Substitutions in a nanobody against a DUF559 domain protein

The site on this DUF559 domain-containing protein from Eubacteriales posed a problem of mixed chemistry. Acidic and basic side chains lay among phenylalanines, isoleucines and prolines, so a binder had to cover nonpolar surface while leaving nearby charges with partners or water. All structures and binding outcomes here were predicted by computation rather than measured.

Target sequence: MTQDKIRQMLEELEIPFRYHHFSQKEMEDIPLPIAVWIIPGTENFHADGQTYHRIRKLEIELYTDDKDWELEEKLENILTKHGIAWEQTASEWLQSEKMWESLYEMEV

Starting nanobody: QVQLQESGGGLVQAGGSLRLSCAASGSIFNPDGMGWYRQAPGKQREFVAISLDESSYYAGSVKGRFTISRDNAKNTVYLQMNSLEPEDTAVYYCNVFYDDDSYWGQGTQVTVSA

The two are predicted to dock like this:
């Protein structure tokens, strides 16, 4: 899945999103909810003496004022619609930031 | 240094339209984001709309009535406000994100009479 396709998919959420992080000023002024997406690396698959670049790891982070079951379901449905097997790896309150964080991992 | 110049505010009757403009000048090249906030008397400043990268986002109260657009060649953001209601009366502030910093205009008054 190309970076452009990942961005087009995330636009379906209809919330602000950024690659990797929002700047400090953006976090101060842009209201929650927001999303972050990260491509931490590509897993190579080797067969028959060849290297195949087939699997790209994708992480999505949701930030909300409180646990937002409806937004999480919206993201999960969007990912499933695009044929992506996702896993929610965490959903927790960040006391220092006073916001809720829900983390997703997938291969695209 | 970045300077913001807002224009297009004024008095309009309910159901009417206005177009706000905000031009960014100075040491600025391809701002990361450009948007609009508003503040009514006695209320906190609230988000209206933002053009961030290639996408636009709106507060629920204005979605479908307001349209944000930008002209990157002019470093200018626009807010087309249609079907205006008295509750849209506020000072509208331009906001620009550039080089990990944020800049604010002085505001333009929009008044919607019943």
């Amino acid at each position: 899945m190309t970076q452009d396709k990942i961005r087009q998919m995330l636009e379906e959420l209809e919330i602000p999103f950024r690659y990797h992080h929002f700047s400090q000023k953006e976090m101060e002024d842009i209201p929650l909810p927001i999303a972050v997406w990260i491509i931490p690396g590509t897993e190579n698959f080797h067969a028959d003496g060849q290297t195949y670049h087939r699997i790209r790891k994708l992480e999505i982070e949701l930030y909300t004022d409180d646990k937002d079951w409806e937004l999480e379901e919206k993201l999960e449905n969007i990912l499933t619609k695009h044929g992506i097997a996702w896993e929610q790896t965490a959903s927790e309150w960040l006391q220092s930031e006073k916001m809720w964080e829900s983390l997703y991992e997938m291969e695209v | 240094q970045v300077q913001l110049q807002e224009s297009g505010g004024g008095l309009v009757q309910a159901g009417g339209s206005l177009r706000l403009s905000c031009a960014a000048s100075g040491s600025i090249f391809n701002p990361d984001g450009m948007g609009w906030y508003r503040q009514a008397p006695g209320k906190q400043r609230e988000f209206v709309a933002i053009s961030l990268d290639e996408s636009s986002y709106y507060a629920g109260s204005v979605k479908g009535r307001f349209t944000i657009s930008r002209d990157n060649a002019k470093n200018t953001v626009y807010l087309q406000m249609n079907s205006l209601e008295p509750e849209d009366t506020a000072v509208y502030y331009c906001n620009v994100f550039y080089d990990d910093d944020s800049y604010w205009g002085q505001g333009t008054q929009v008044t919607v009479s019943a």

Numbering runs sequentially along each chain, without an antibody scheme. Each substitution was made in the parent, the best binder so far. Target residues are marked as such, and all others belong to the binder.

Y57V replaced a CDR2 tyrosine that lay against target E14, I15, P16 and F17. The binder bearing it was predicted to engage the target more tightly than the starting design, and became the parent. Valine kept these contacts except target P16, and the pose shifted, bringing D32 into a salt bridge with target R18. The smaller side chain may have let the binder settle differently.

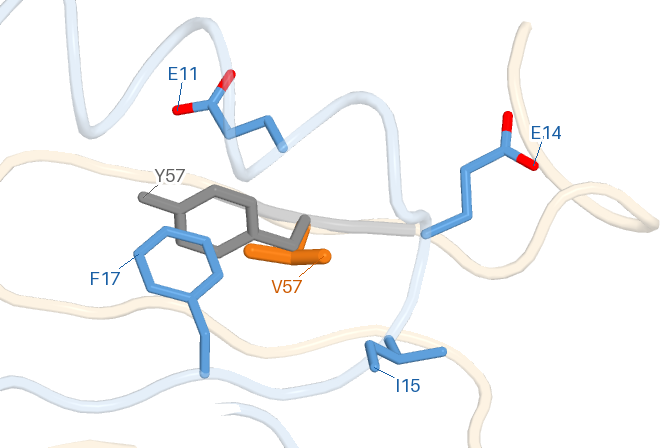
Y57V, with the old binder laid onto the new pose, the old side chain gray, the new one orange, and target E11, E14, I15 and F17 blue. In every panel, a dashed line is a polar contact in that particular model; only those that persist from model to model count as bonds in the text.

F97H altered a CDR3 phenylalanine resting on target F22, E26 and I30. The variant showed far poorer predicted binding. In a shifted pose, histidine met target K25 and E26 and hydrogen-bonded to target D29, probably a poor exchange for nonpolar packing.

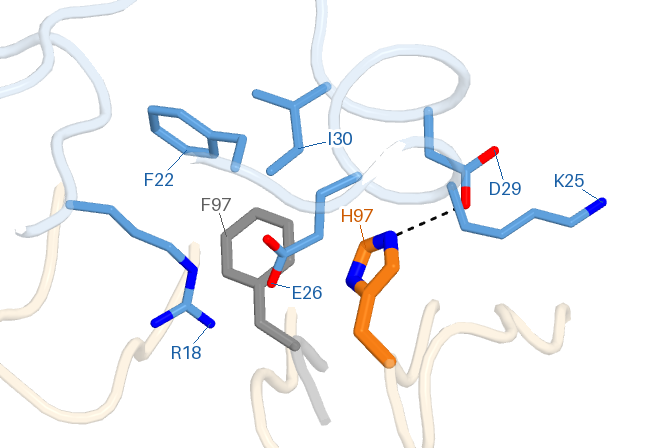
F97H with target F22, K25, E26, D29 and I30.

V57K put lysine where valine touched target E14, I15 and F17. The computed verdict was greatly reduced binding. No reliable pose emerged, though a long, charged side chain plausibly fitted this partly nonpolar patch badly.

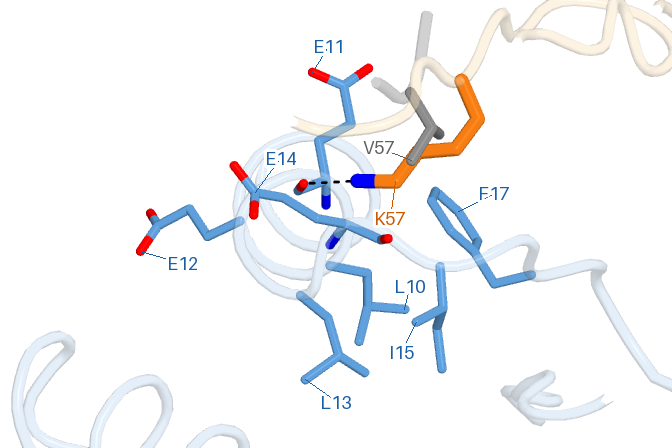
V57K near target E11, E14, I15 and F17.

Y98F removed the hydroxyl from a CDR3 tyrosine with no lasting target contact. The predicted outcome was no real change in binding, and the parent stayed. Phenylalanine also made no stable contact. The hydroxyl seemed dispensable, although D101 lost its backbone hydrogen bond to target E26.

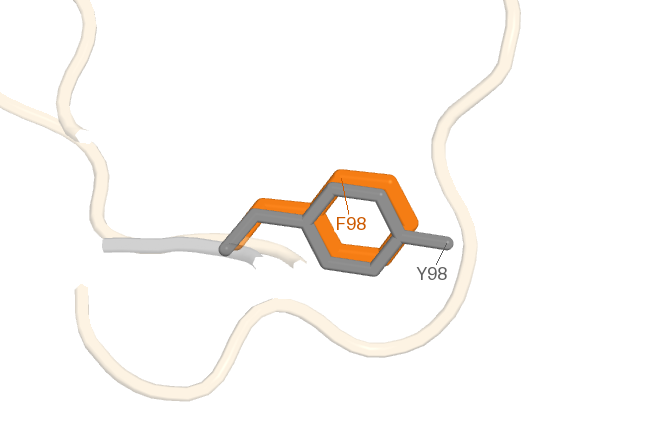
Y98F, with no target residue close enough to draw.

Y58K replaced a CDR2 tyrosine that only grazed target E14. The prediction marked it as probably a far worse binder. Lysine grazed the same residue, while F47, L52 and E54 lost packing against target E14, F17 and R7, respectively. The tyrosine may have supported the binding face indirectly.

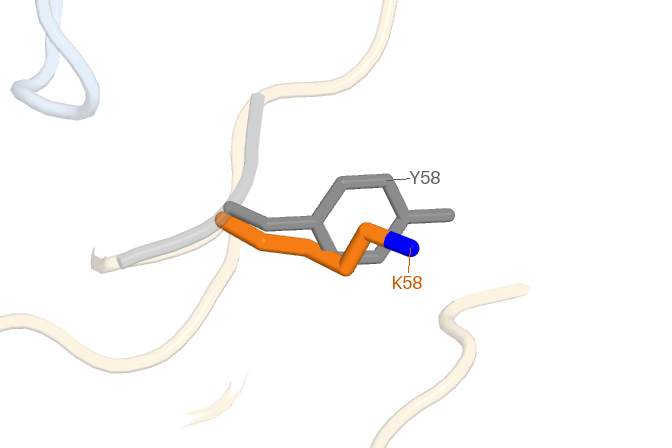
Y58K, with no target residue within drawing range.

F97Y added a hydroxyl to the ring contacting target F22, E26 and I30. This binder was expected to engage the target far less tightly than the parent. Tyrosine kept target E26 and I30 but traded target F22 for R18, suggesting that a polar tip was unwelcome.

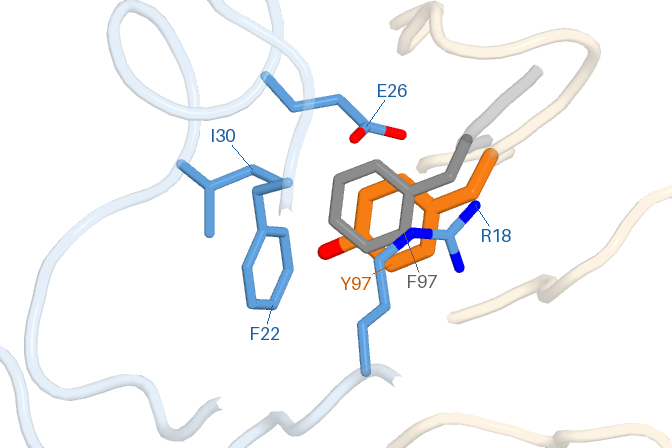
F97Y among target R18, F22, E26 and I30.

F97T exchanged the same ring, on target F22, E26 and I30, for a small polar side chain. The variant showed poorer modelled binding. Threonine hydrogen-bonded to target R18 and touched target E26, which apparently did not repay the lost nonpolar contacts.

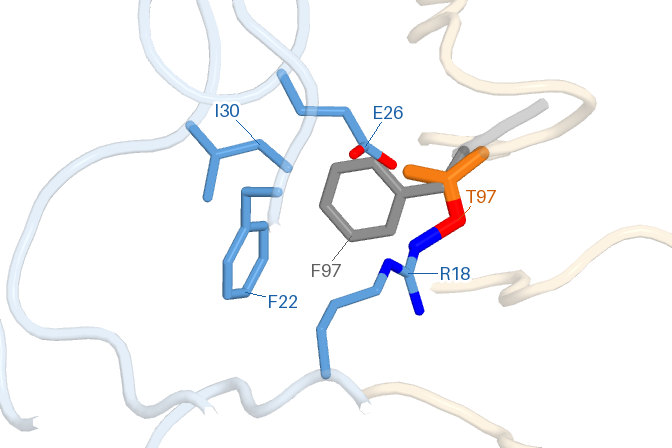
F97T beside target R18, F22, E26 and I30.

S102Y enlarged a CDR3 serine that hydrogen-bonded to target D29. The verdict was sharply reduced predicted binding. The binder could not be placed with confidence, perhaps because the ring needed more room than the site offered.

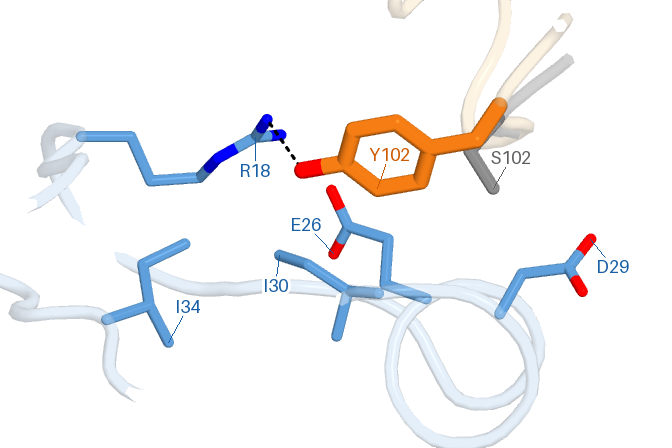
S102Y with target R18, E26, D29, I30 and I34.

D32H replaced the CDR1 aspartate that lay against target R18 in a salt bridge. The computed outcome was a large loss of binding. Histidine touched the arginine without the bridge, and D101 and S102 lost hydrogen bonds to target E26 and D29. Accommodating the ring may have disturbed CDR3.

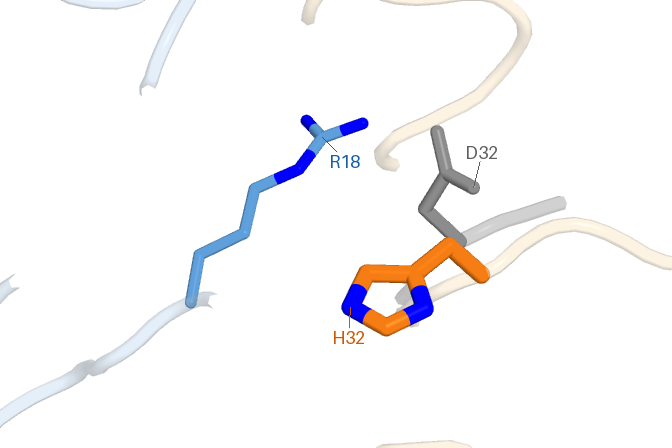
D32H next to target R18.

E54Y changed a CDR2 glutamate that formed a salt bridge with target R7 but sat near the like charge of target D4. It was predicted to be a probably neutral change and was not kept. Tyrosine still leaned on the arginine, so relief from repulsion may have offset the missing bridge.

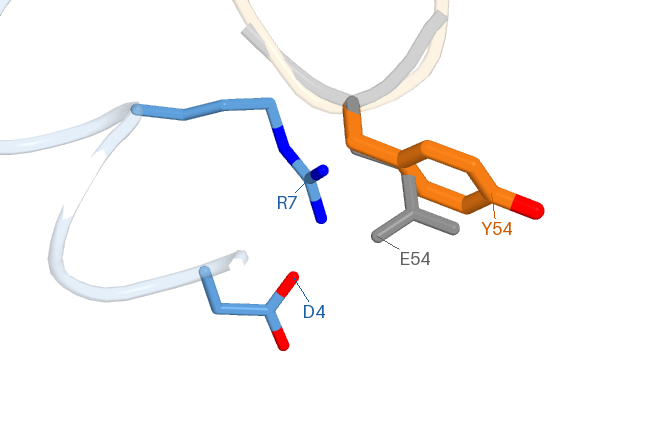
E54Y with target D4 and R7.

Y98L removed the aromatic ring from a position without persistent target contact. The resulting binder was predicted to hold the target less tightly than the parent. Leucine made no lasting contact either, and E54 and D101 each lost an interaction. Direct contacts did not explain the result, but the ring may have helped shape CDR3.

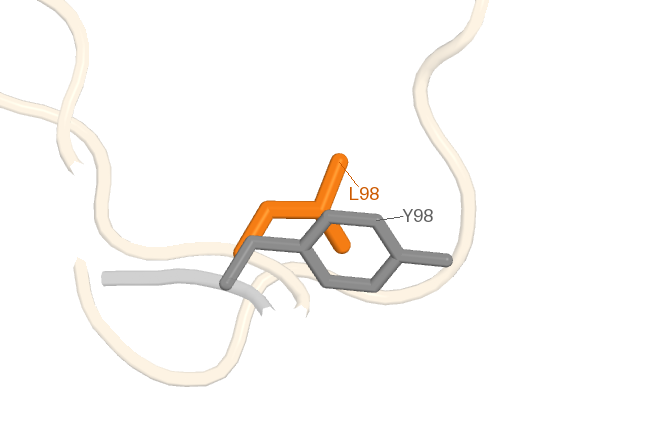
Y98L, with no target residue near enough to show.

D101E lengthened a CDR3 aspartate that paired with target K25, made a backbone hydrogen bond to target E26 and lay near the negative charge of target D29. The variant showed better predicted binding and became the parent. Glutamate kept the packing and salt bridge with target K25, while both the hydrogen bond and the close approach to target D29 disappeared. The extra reach probably eased repulsion.

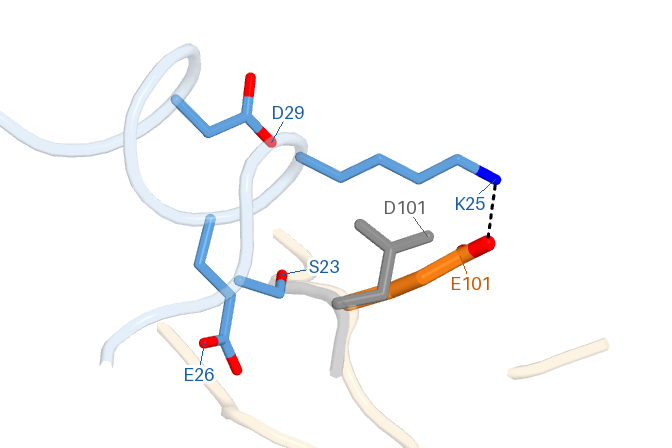
D101E with target S23, K25, E26 and D29.

E54G removed the side chain that bridged to target R7 near target D4. The modelled verdict was reduced binding. Glycine only brushed target R7 and E11. Lost packing and a more flexible loop likely outweighed a new backbone hydrogen bond from S56 to target E11.

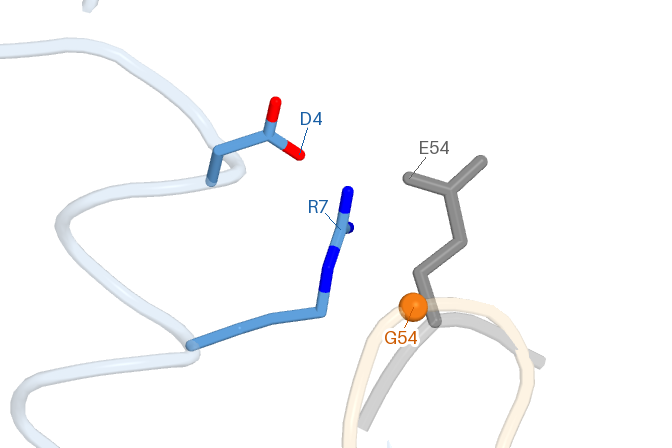
E54G beside target D4 and R7.

V57F placed an aromatic ring where valine met target E14, I15 and F17. The outcome was a large predicted loss of binding, with no dependable pose. Crowding was plausible, but size alone could not explain it, since the starting design had accommodated tyrosine in a different pose.

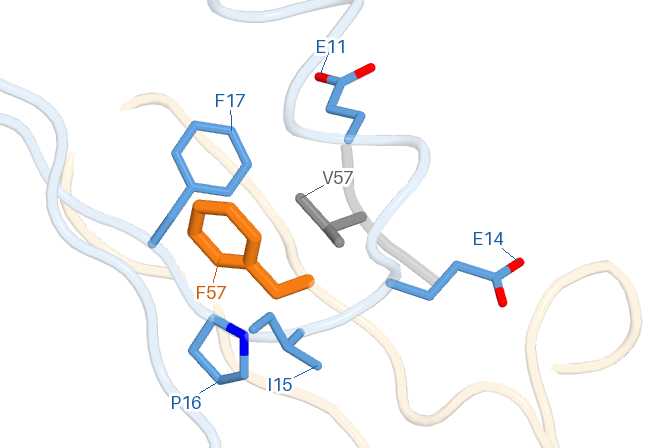
V57F among target E11, E14, I15, P16 and F17.

F97H was repeated in the parent carrying E101, where phenylalanine still contacted target F22, E26 and I30. It was computed to be, in all likelihood, a much worse binder. Histidine now hydrogen-bonded to target R18 and E26, and again polar bonds seemed unable to replace nonpolar contact.

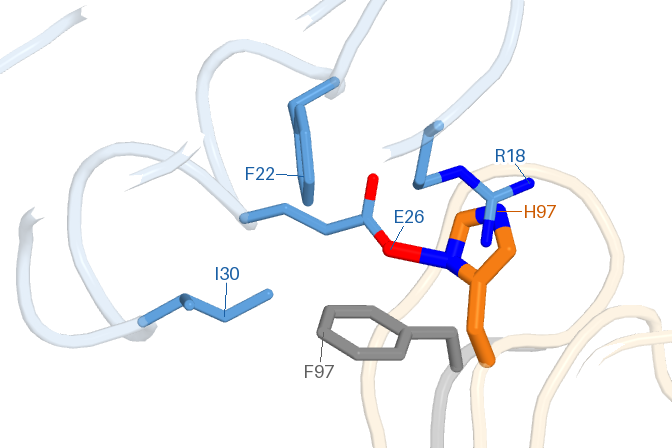
F97H with target R18, F22, E26 and I30.

D32Q put a neutral amide in place of the aspartate paired with target R18. This binder was expected to engage the target about as tightly as the parent, which was retained. Glutamine had no consistent target contact, while Y37 gained target I30 and S102 moved its hydrogen bond from target D29 to E26. The salt bridge thus appeared replaceable, and its loss alone was unlikely to explain D32H.

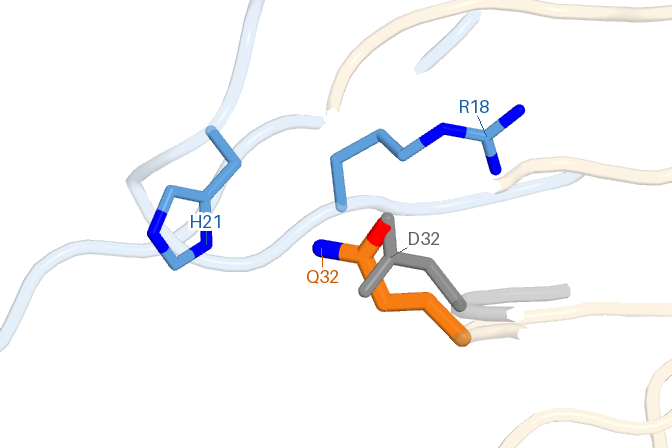
D32Q near target R18 and H21.

N95D introduced a charge at a CDR3 asparagine in glancing contact with target I30. The variant showed poorer computed binding. Aspartate found no stable partner, and F97 lost its packing on target I30. An unpaired charge beside nonpolar surface may have been the cost.

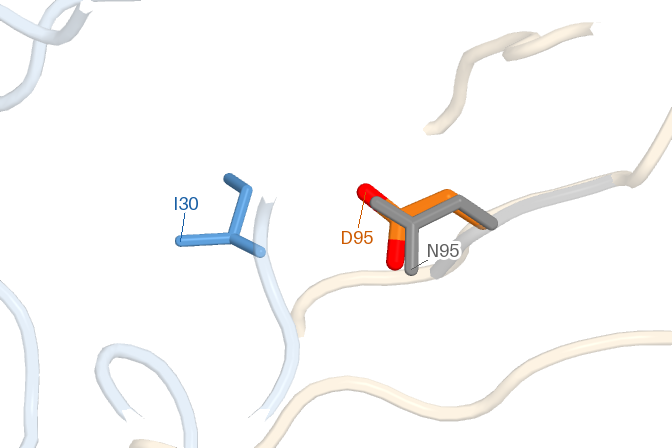
N95D next to target I30.

F97L swapped the ring on target F22, E26 and I30 for a branched aliphatic side chain. The predicted verdict was improved binding, and this design became the parent. Leucine touched those residues and target R18 only lightly, but I50 gained target P16, and L52 moved from target F17 to R18 and F22. A smaller, still nonpolar residue may have let CDR2 seat better.

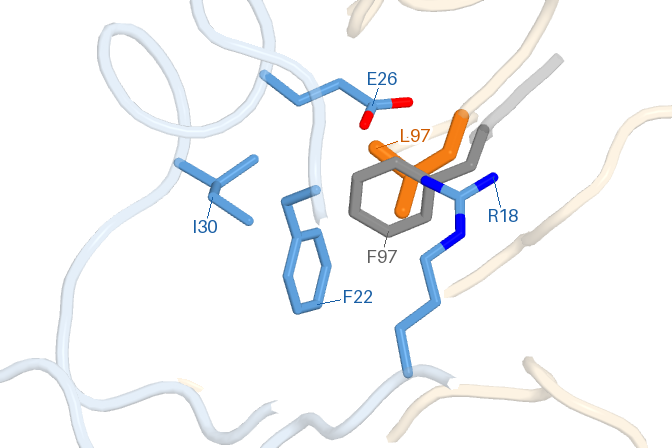
F97L among target R18, F22, E26 and I30.

E54G was repeated in the parent carrying L97, again removing the glutamate that lay against target R7 near target D4. The modelled outcome was a large loss of binding. Glycine made no sustained contact, L52 lost target R18, and D53 lost packing on target Y19, consistent with a loosened CDR2.

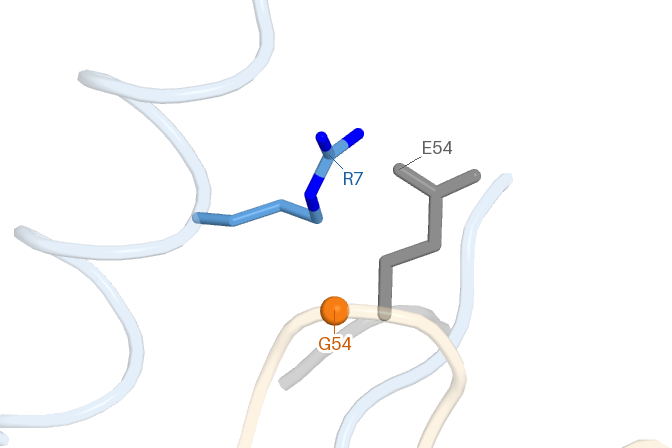
E54G beside target R7.

The best design overall was Y57V+F97L+D101E, which had a confidently modelled interface and was predicted to bind far better than the start.

Final sequence: QVQLQESGGGLVQAGGSLRLSCAASGSIFNPDGMGWYRQAPGKQREFVAISLDESSVYAGSVKGRFTISRDNAKNTVYLQMNSLEPEDTAVYYCNVLYDDESYWGQGTQVTVSA

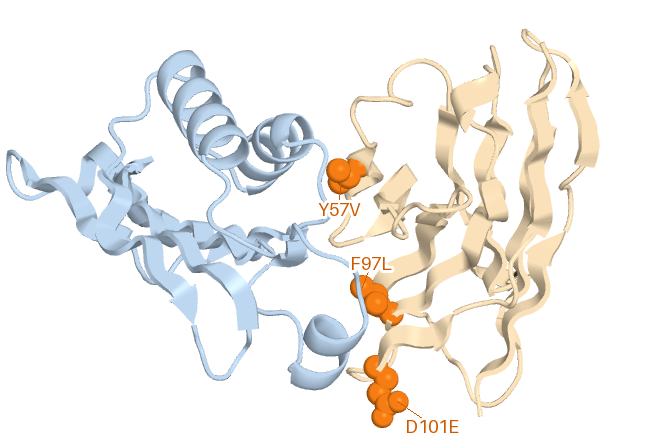
The whole final complex, with the target pale blue, the binder pale orange and the side chains from Y57V+F97L+D101E as orange spheres.

Much of the final interface ran through CDR2, with I50 on target P16, L52 on target R18 and F22, D53 hydrogen-bonded to target Y19 and W37, and S55 to target E11. The framework added aromatic packing from Y37, F47 and W104, and a salt bridge from K63 to target E14. None of these positions was varied.

Where positions were varied, the predictions favored compact nonpolar side chains in two places: valine at 57, against target I15 and F17, and leucine at 97, near target F22 and I30. They favored an acid at 101 long enough to reach target K25 while avoiding target D29, and a side chain at 54 able to lie against target R7. They also favored keeping serine at 102, asparagine at 95, tyrosine at 58 and an aromatic ring at 98, while 32 accepted aspartate or glutamine. They argued against lysine or phenylalanine at 57, glycine at 54, histidine at 32, tyrosine at 102, and polar residues at 97, even those that made new hydrogen bonds.